# Substitutions in a minibinder against CesD2

The target is the CesD2 protein from Enterobacterales.

Target sequence: MVDTFNDEVLNHYLEQKGYTIQKEFLCGSAFFIGWRIETSFFSLAYRLDEQELILCSFEARNQTGLNGPVLSLTRLLEELYHHFSGIKKISAMKSKIGSDSERQKREELFNYFIRKGAVQQETEDGIWFVMNVNS

Starting binder sequence: NNGIRFTKDELRDMIKAVEYILANLPTGKDKVVYVPMGDNSFTVYFPGGVITVVLFYGFQGYRMRLTEKELRVVLAFLEEIKAN

Computed backbone of the complex, before any changes:
Amino acid sequence: MVDTFNDEVLNHYLEQKGYTIQKEFLCGSAFFIGWRIETSFFSLAYRLDEQELILCSFEARNQTGLNGPVLSLTRLLEELYHHFSGIKKISAMKSKIGSDSERQKREELFNYFIRKGAVQQETEDGIWFVMNVNS
Amino acid sequence: NNGIRFTKDELRDMIKAVEYILANLPTGKDKVVYVPMGDNSFTVYFPGGVITVVLFYGFQGYRMRLTEKELRVVLAFLEEIKAN
């Protein structure tokens, strides 16, 4: 018996919760590289690679100045891995660049990962934070 | 609409990295090509028989596990972008 968990299943769930999901393409080409969700709190690009949910881009929409963007994202992530046992890892690449405001929002997300037991992994392509879930 | 753009020199180096990995797939040996692009980077590698492409660009980080066919599609798009 094969239970299939893939991005079609993940995206269907998100659409049923009211999210609009768009394809993300490389450099304006026709090459698909992932999915994008836009909300009033954030813009998130992601890929599901087998059992790993890769957070490719997080852009906070700092409208009210509160902790809404990061909290909104972390609540969504928790809902996803609690609902889908097929998600075993959530990862994001550590970036060193950007404005002070952008770095602050990424630091908030990084602190969330650390509180959940995330580890740093150094790879040939950079530093990744990996949170193991549903173990 | 992610704001990702590459110079022609960066595209040339990315194309060479992909071509190298494609040429080495039959060997079964792990290969890594890292293309530095200022504060950004593009990496193509073949760890454990799985083709992986990683693009780090600003605050964006894409990691894609691809089939050989999909990597050849990436190559074709890189060549098309460079040509224009």

All structures and binding effects here are computed predictions, not experimental measurements.

## 1. Arg65Glu

Arg65, on the binder's fourth strand, forms a salt bridge with target Asp49. Would Arg65Glu help or hurt the interaction?

It is predicted to hurt, and the candidate cannot be placed reliably on the target. Glutamate probably repels the acidic loop around Asp49. The starting design remains the current lead.

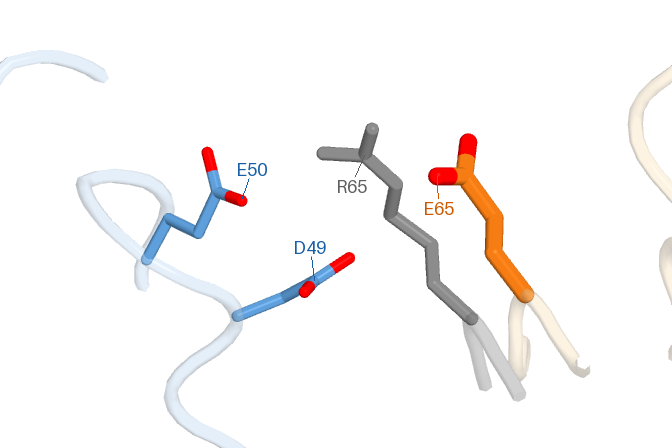
Arg65Glu beside target Asp49 and Glu50, with the old side chain gray, the new one orange and target residues blue. Each close-up shows one of several predicted models, with close polar atoms joined by dashes; a bond that most other predictions lack is treated as absent in the text.

## 2. Ile81Tyr

Ile81, in the binder's second helix, rests against target Cys27. Does Ile81Tyr improve the fit?

No, predicted binding is about the same, and isoleucine stays. Tyrosine also meets Cys27, and binder Phe6 reaches target Leu26, but the larger ring seems to add little.

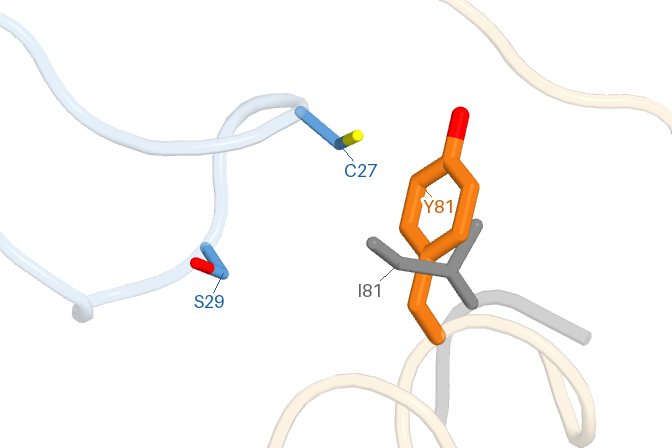
Ile81Tyr with target Cys27 and Ser29.

## 3. Pro47Arg

Pro47, on the binder's second strand, has no lasting contact with the target. Does Pro47Arg reduce the predicted affinity?

No, it raises it, and this candidate becomes the current lead. Arginine forms a salt bridge with target Glu124, so the gain likely comes from pairing with a charge that proline cannot use.

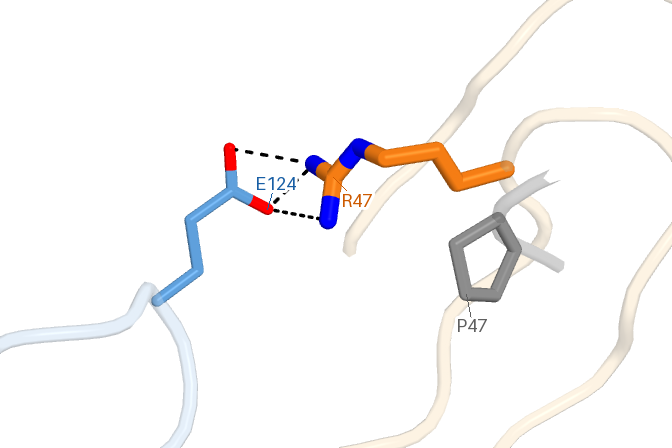
Pro47Arg with target Glu124.

## 4. Asn2Leu

Binder loop residue Asn2 hydrogen-bonds to target Glu24 and the backbone of target Phe25. Could you tell me whether Asn2Leu improves the expected affinity?

No, predicted affinity drops sharply, and no dependable binding arrangement emerges. Leucine is similar in size, but its side chain cannot hydrogen-bond, which probably explains the loss.

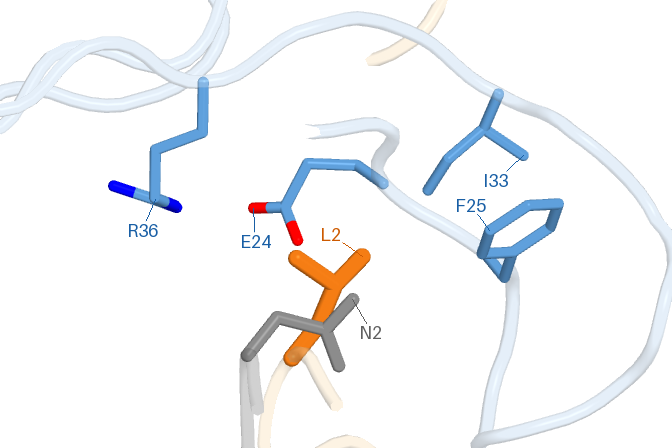
Asn2Leu with target Glu24, Phe25, Ile33 and Arg36.

## 5. Phe56Ile + Tyr62Arg + Arg63Thr

On the binder's third and fourth strands, Phe56 touches target Met93, Asp125 and Gly126; Tyr62 touches target Ile33 and Cys56; and Arg63 pairs with target Glu52 and lies against Trp128. Would Phe56Ile + Tyr62Arg + Arg63Thr help or hurt?

The combination hurts predicted binding badly, leaving the binder's placement uncertain. Lost aromatic packing and a lost salt bridge are plausible causes, but no single substitution can be blamed.

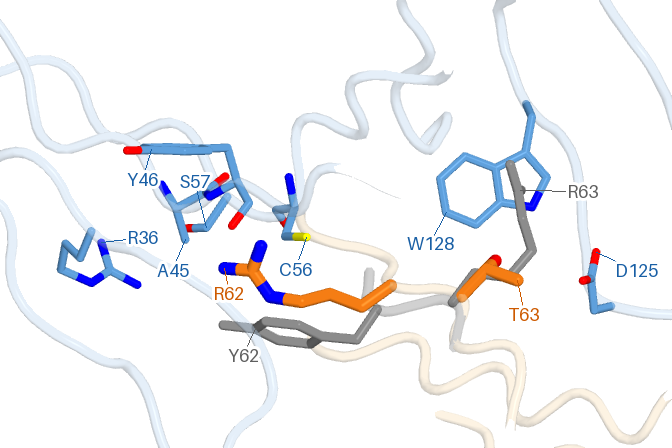
Tyr62Arg + Arg63Thr, laid onto the earlier design's pose, near target residues including Cys56 and Trp128.

## 6. Arg65Lys

In the current lead, Arg65 forms salt bridges with target Asp49 and Glu50. Does Arg65Lys improve complementarity?

No, modelled binding is essentially unchanged, so arginine stays. Lysine lies against Asp49 without either bridge. Together with the glutamate result, this suggests that a compatible charge matters more than exact pairing.

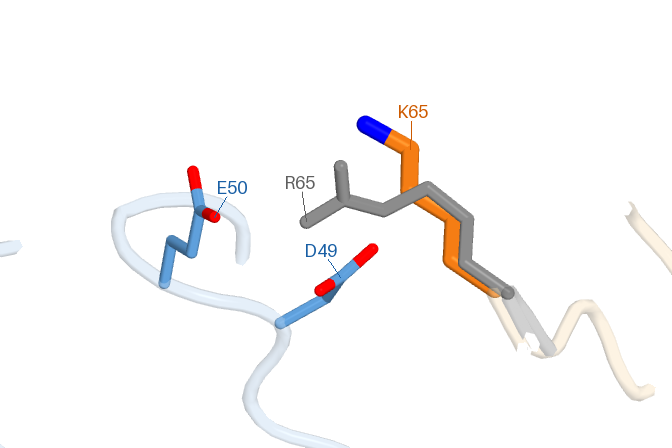
Arg65Lys with target Asp49 and Glu50.

## 7. Gln60Asn

Gln60, on the binder's fourth strand, sits against target Ser57. Does Gln60Asn reduce the computed affinity?

Yes, it does, and the predicted complex is too uncertain to read contacts from. The shorter side chain may fail to reach Ser57.

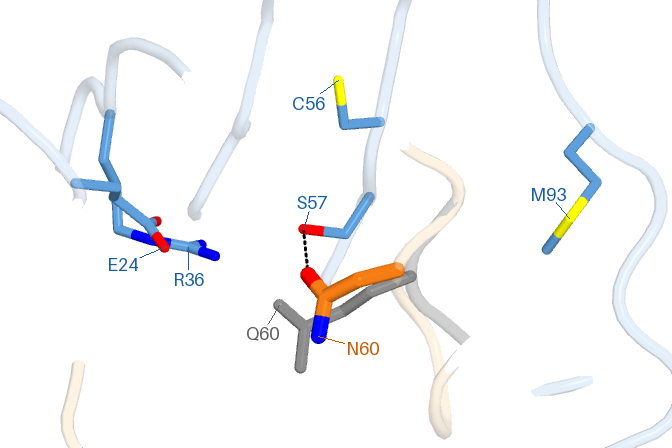
Gln60Asn with target residues including Cys56 and Ser57.

## 8. Arg63Met

Binder Arg63 forms a salt bridge with target Glu52 and leans on Trp128. Can you say whether Arg63Met improves the predicted affinity?

No, it drops. Methionine touches target Ile54 and Trp128, and its backbone hydrogen-bonds to target Arg47. That apparently cannot make up for the missing salt bridge. Binder Asn2 also loses its bond to target Phe25.

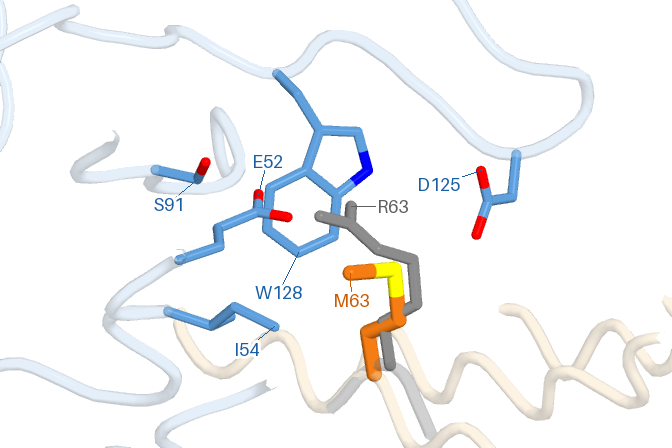
Arg63Met with target residues including Glu52, Ile54 and Trp128.

## 9. Phe56Lys

Phe56, on the binder's third strand, lies against target Met93, Asp125 and Gly126. Would Phe56Lys help or hurt?

It is predicted to help greatly, and joins the current lead. Lysine keeps only the Met93 contact. Elsewhere, binder Phe59 reaches target Glu59 and the backbone of binder Arg63 bonds to target Arg47, while some helix packing is lost. Positive charge may suit this acidic neighbourhood, but lysine forms no salt bridge, and the contacts do not explain so large a gain.

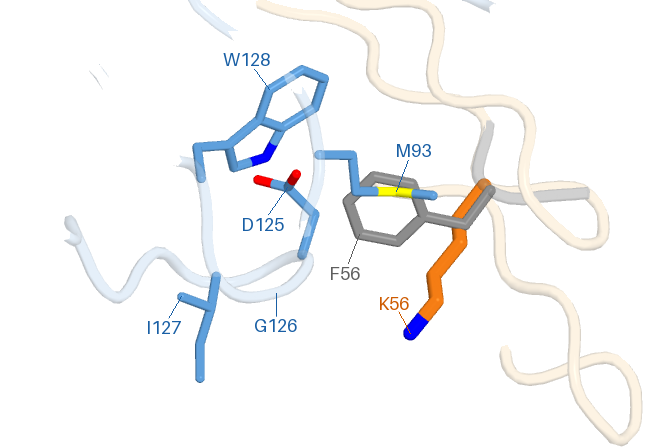
Phe56Lys with target residues including Met93 and Asp125.

## 10. Tyr62Leu

Tyr62, on the binder's fourth strand, nestles among target Ile33, Ala45 and Cys56. Does Tyr62Leu improve the fit?

No, predicted binding is far worse. Leucine reaches only Ile33, and binder Asn2 loses its bond to target Phe25. The smaller side chain probably leaves this patch underfilled.

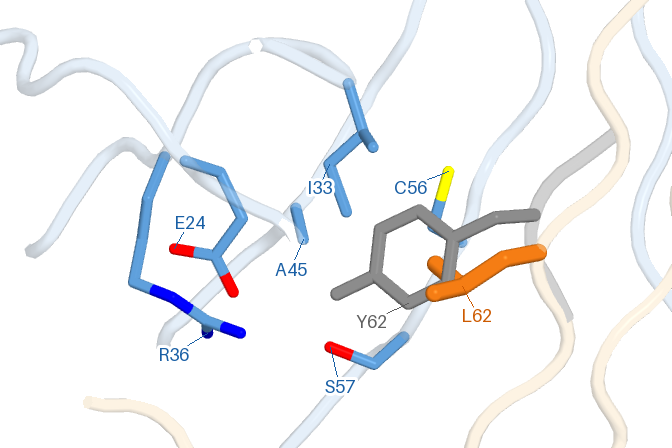
Tyr62Leu with target residues including Ile33, Ala45 and Cys56.

## 11. Asn2Met

Binder Asn2 hydrogen-bonds to target Glu24 and the Phe25 backbone. Does Asn2Met reduce the modelled affinity?

Yes, severely. Methionine finds no stable contact with the target. As with leucine, the likely cause is a nonpolar side chain where hydrogen bonds are needed.

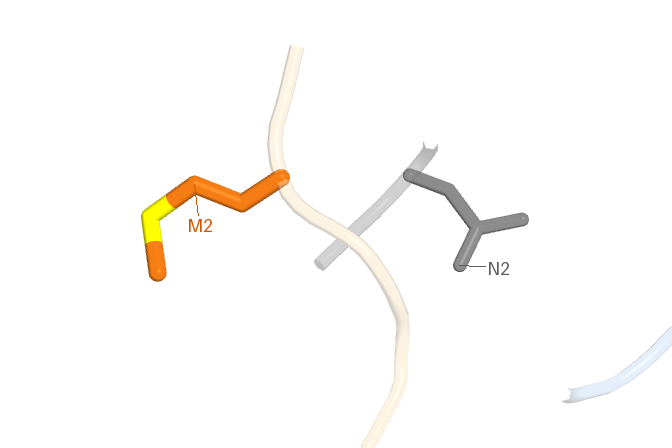
Asn2Met, with the old binder laid onto the new pose and no target residue close enough to draw.

## 12. Tyr62Val

The ring of binder Tyr62 spans target Ile33, Ala45 and Cys56. Could you tell me whether Tyr62Val improves the expected affinity?

No, predicted affinity falls steeply. Valine keeps Ile33 and Cys56 but misses Ala45, and binder Asn2 loses its hydrogen bonds to the target. With leucine also faring poorly, hydrophobicity alone seems insufficient; tyrosine's ring, its hydroxyl or both may matter.

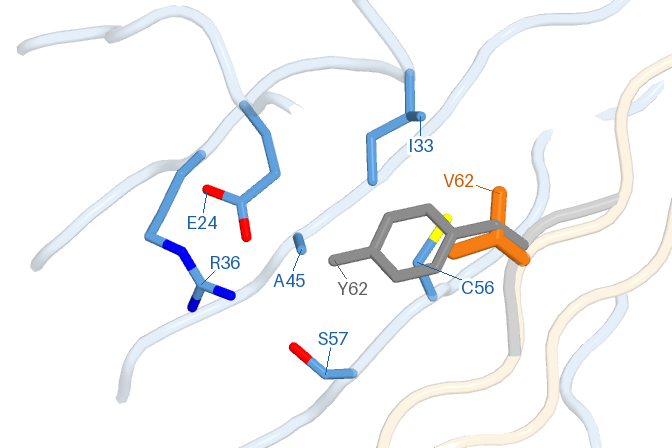
Tyr62Val with target residues including Ile33, Ala45 and Cys56.

## 13. Val74Leu

Val74, in the binder's second helix, touches target Phe31. Would Val74Leu help or hurt?

It helps predicted binding and is carried forward. Leucine still meets Phe31, and binder Leu66 and Val73 gain contact with that ring as binder Met64 loses it. Binder Arg65 also pairs with target Glu50. The slightly longer side chain probably makes a snugger hydrophobic cluster.

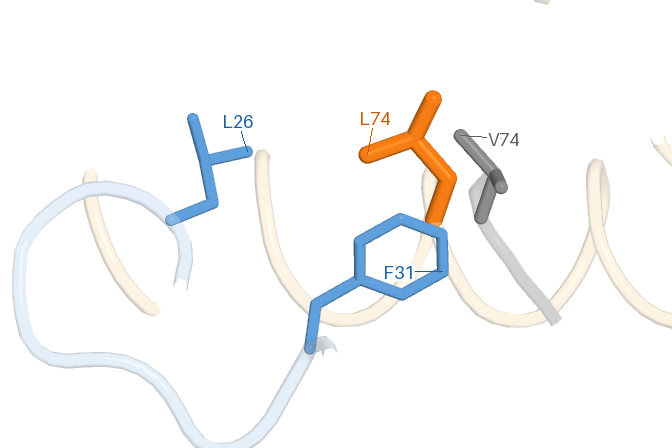
Val74Leu with target Leu26 and Phe31.

## 14. Leu74Trp

Binder Leu74 now rests on target Phe31. Does Leu74Trp improve complementarity?

No, computed binding worsens greatly. Tryptophan touches both target Leu26 and Phe31, but binder Leu66 loses Phe31, and binder Arg63 loses a hydrogen bond to target Ser91. The bulky ring may crowd a cluster that leucine fits.

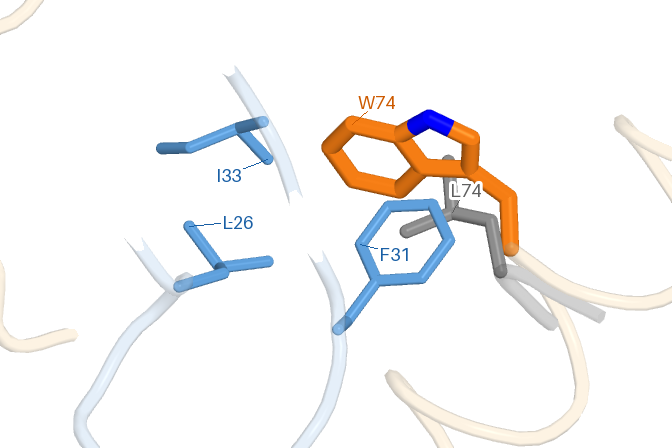
Leu74Trp with target Leu26, Phe31 and Ile33.

## 15. Asp39Glu

Asp39, in a binder loop, touches target Ile97. Does Asp39Glu reduce the predicted affinity?

No, it leaves it much as it is, and aspartate stays. Glutamate makes the same contact, and a longer acid presumably offers nothing more to a nonpolar partner.

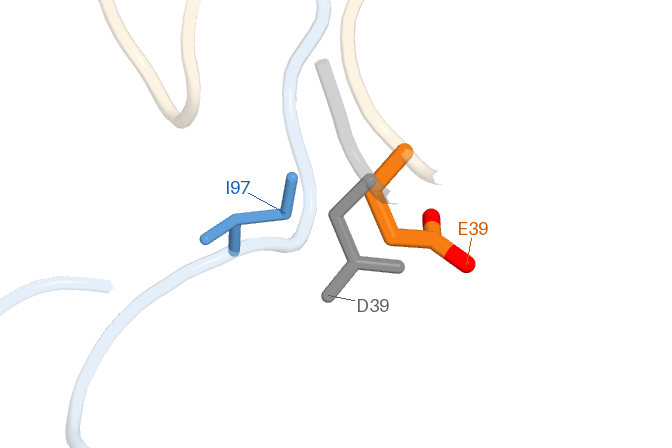
Asp39Glu with target Ile97.

## 16. Tyr45His

Tyr45, on the binder's second strand, only grazes target Glu124 and Asp125. Can you say whether Tyr45His improves the modelled affinity?

No, it holds about steady, and the current lead stands. Histidine makes no persistent contact; binder Tyr34 gains target Glu124 while binder Asp39 loses target Ile97. Being mostly uncharged, histidine probably has little pull on these acids.

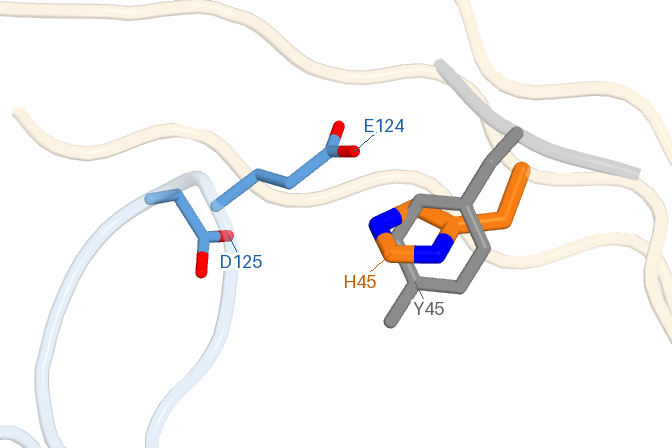
Tyr45His with target Glu124 and Asp125.

## 17. Tyr34Lys + Tyr45Arg + Gly61Ala

Tyr34, on the binder's first strand, brushes target Glu124, and binder Tyr45 brushes target Glu124 and Asp125. Gly61, on the binder's fourth strand, hydrogen-bonds backbone to backbone with target Cys56. Would Tyr34Lys + Tyr45Arg + Gly61Ala help or hurt?

They are predicted to help, and all three enter the current lead. Lysine hydrogen-bonds to the Glu124 backbone, and arginine forms salt bridges with Glu124 and Asp125. Alanine keeps the Cys56 bond and adds packing against target Met93 and Trp128. Both charge pairing and the added methyl may contribute, but their shares cannot be separated.

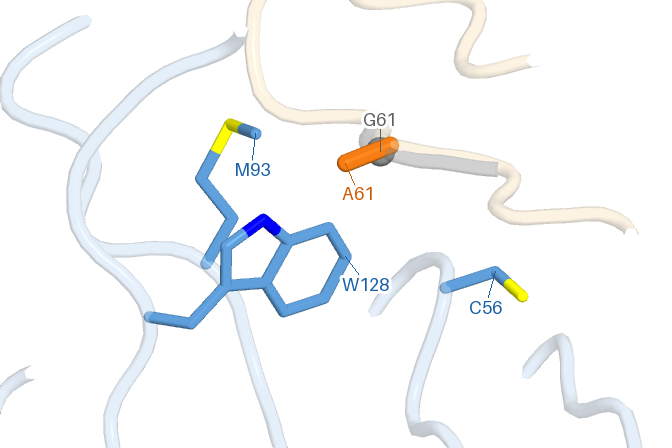
Gly61Ala with target Cys56, Met93 and Trp128.

## 18. Phe59Arg

Phe59, in a binder loop, lies against target Glu59 and Arg106. Does Phe59Arg improve complementarity?

No, predicted binding is about the same, so phenylalanine stays. Arginine forms salt bridges with target Glu59 and Glu102 and touches Ile97, but it also lies against target Arg106. Repulsion there may cancel the attraction.

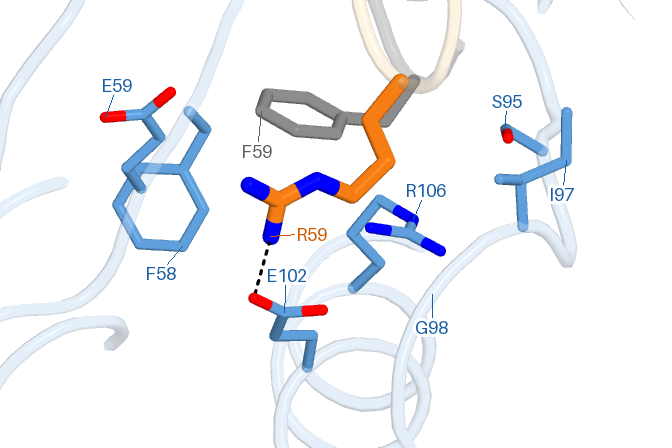
Phe59Arg with target residues including Glu59, Glu102 and Arg106.

## Which design ranks highest?

Candidate 17 does, with predicted binding far better than the start. It carries Tyr34Lys + Tyr45Arg + Pro47Arg + Phe56Lys + Gly61Ala + Val74Leu.

Final binder sequence: NNGIRFTKDELRDMIKAVEYILANLPTGKDKVVKVPMGDNSFTVRFRGGVITVVLKYGFQAYRMRLTEKELRVLLAFLEEIKAN

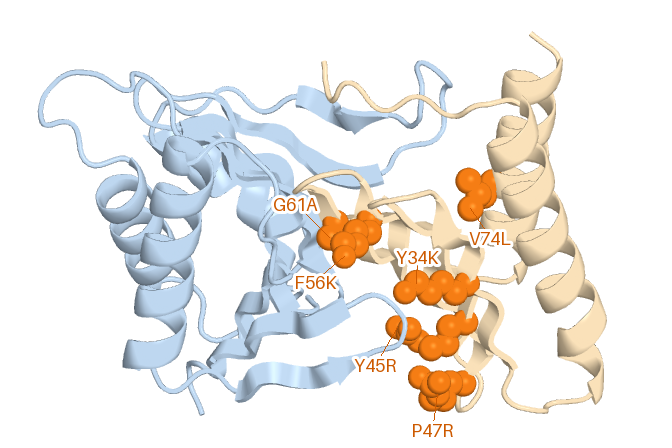
The final complex, with the target pale blue, the binder pale orange and side chains that differ from the start as orange spheres.

## What does CesD2 want from a binder?

The predictions favor an interface built on the binder's fourth strand, whose backbone bonds to target Cys56 and Arg47. Along that strand they favor Gln60, a small residue at 61, the large aromatic Tyr62, Arg63 facing target Glu52, and arginine or lysine at 65. Binder Asn2 supplies a polar anchor.

They also favor positive charge near target Glu124 and Asp125: binder Arg47 and Lys56 each help individually, while Lys34 and Arg45 are supported only together with Ala61. Against target Phe31, medium-sized leucine does best at binder position 74.

On the binder, the predictions argue against nonpolar residues at 2, a shorter amide at 60, smaller aliphatic residues at 62, losing the charge at 63, an acid at 65 and tryptophan's bulk at 74.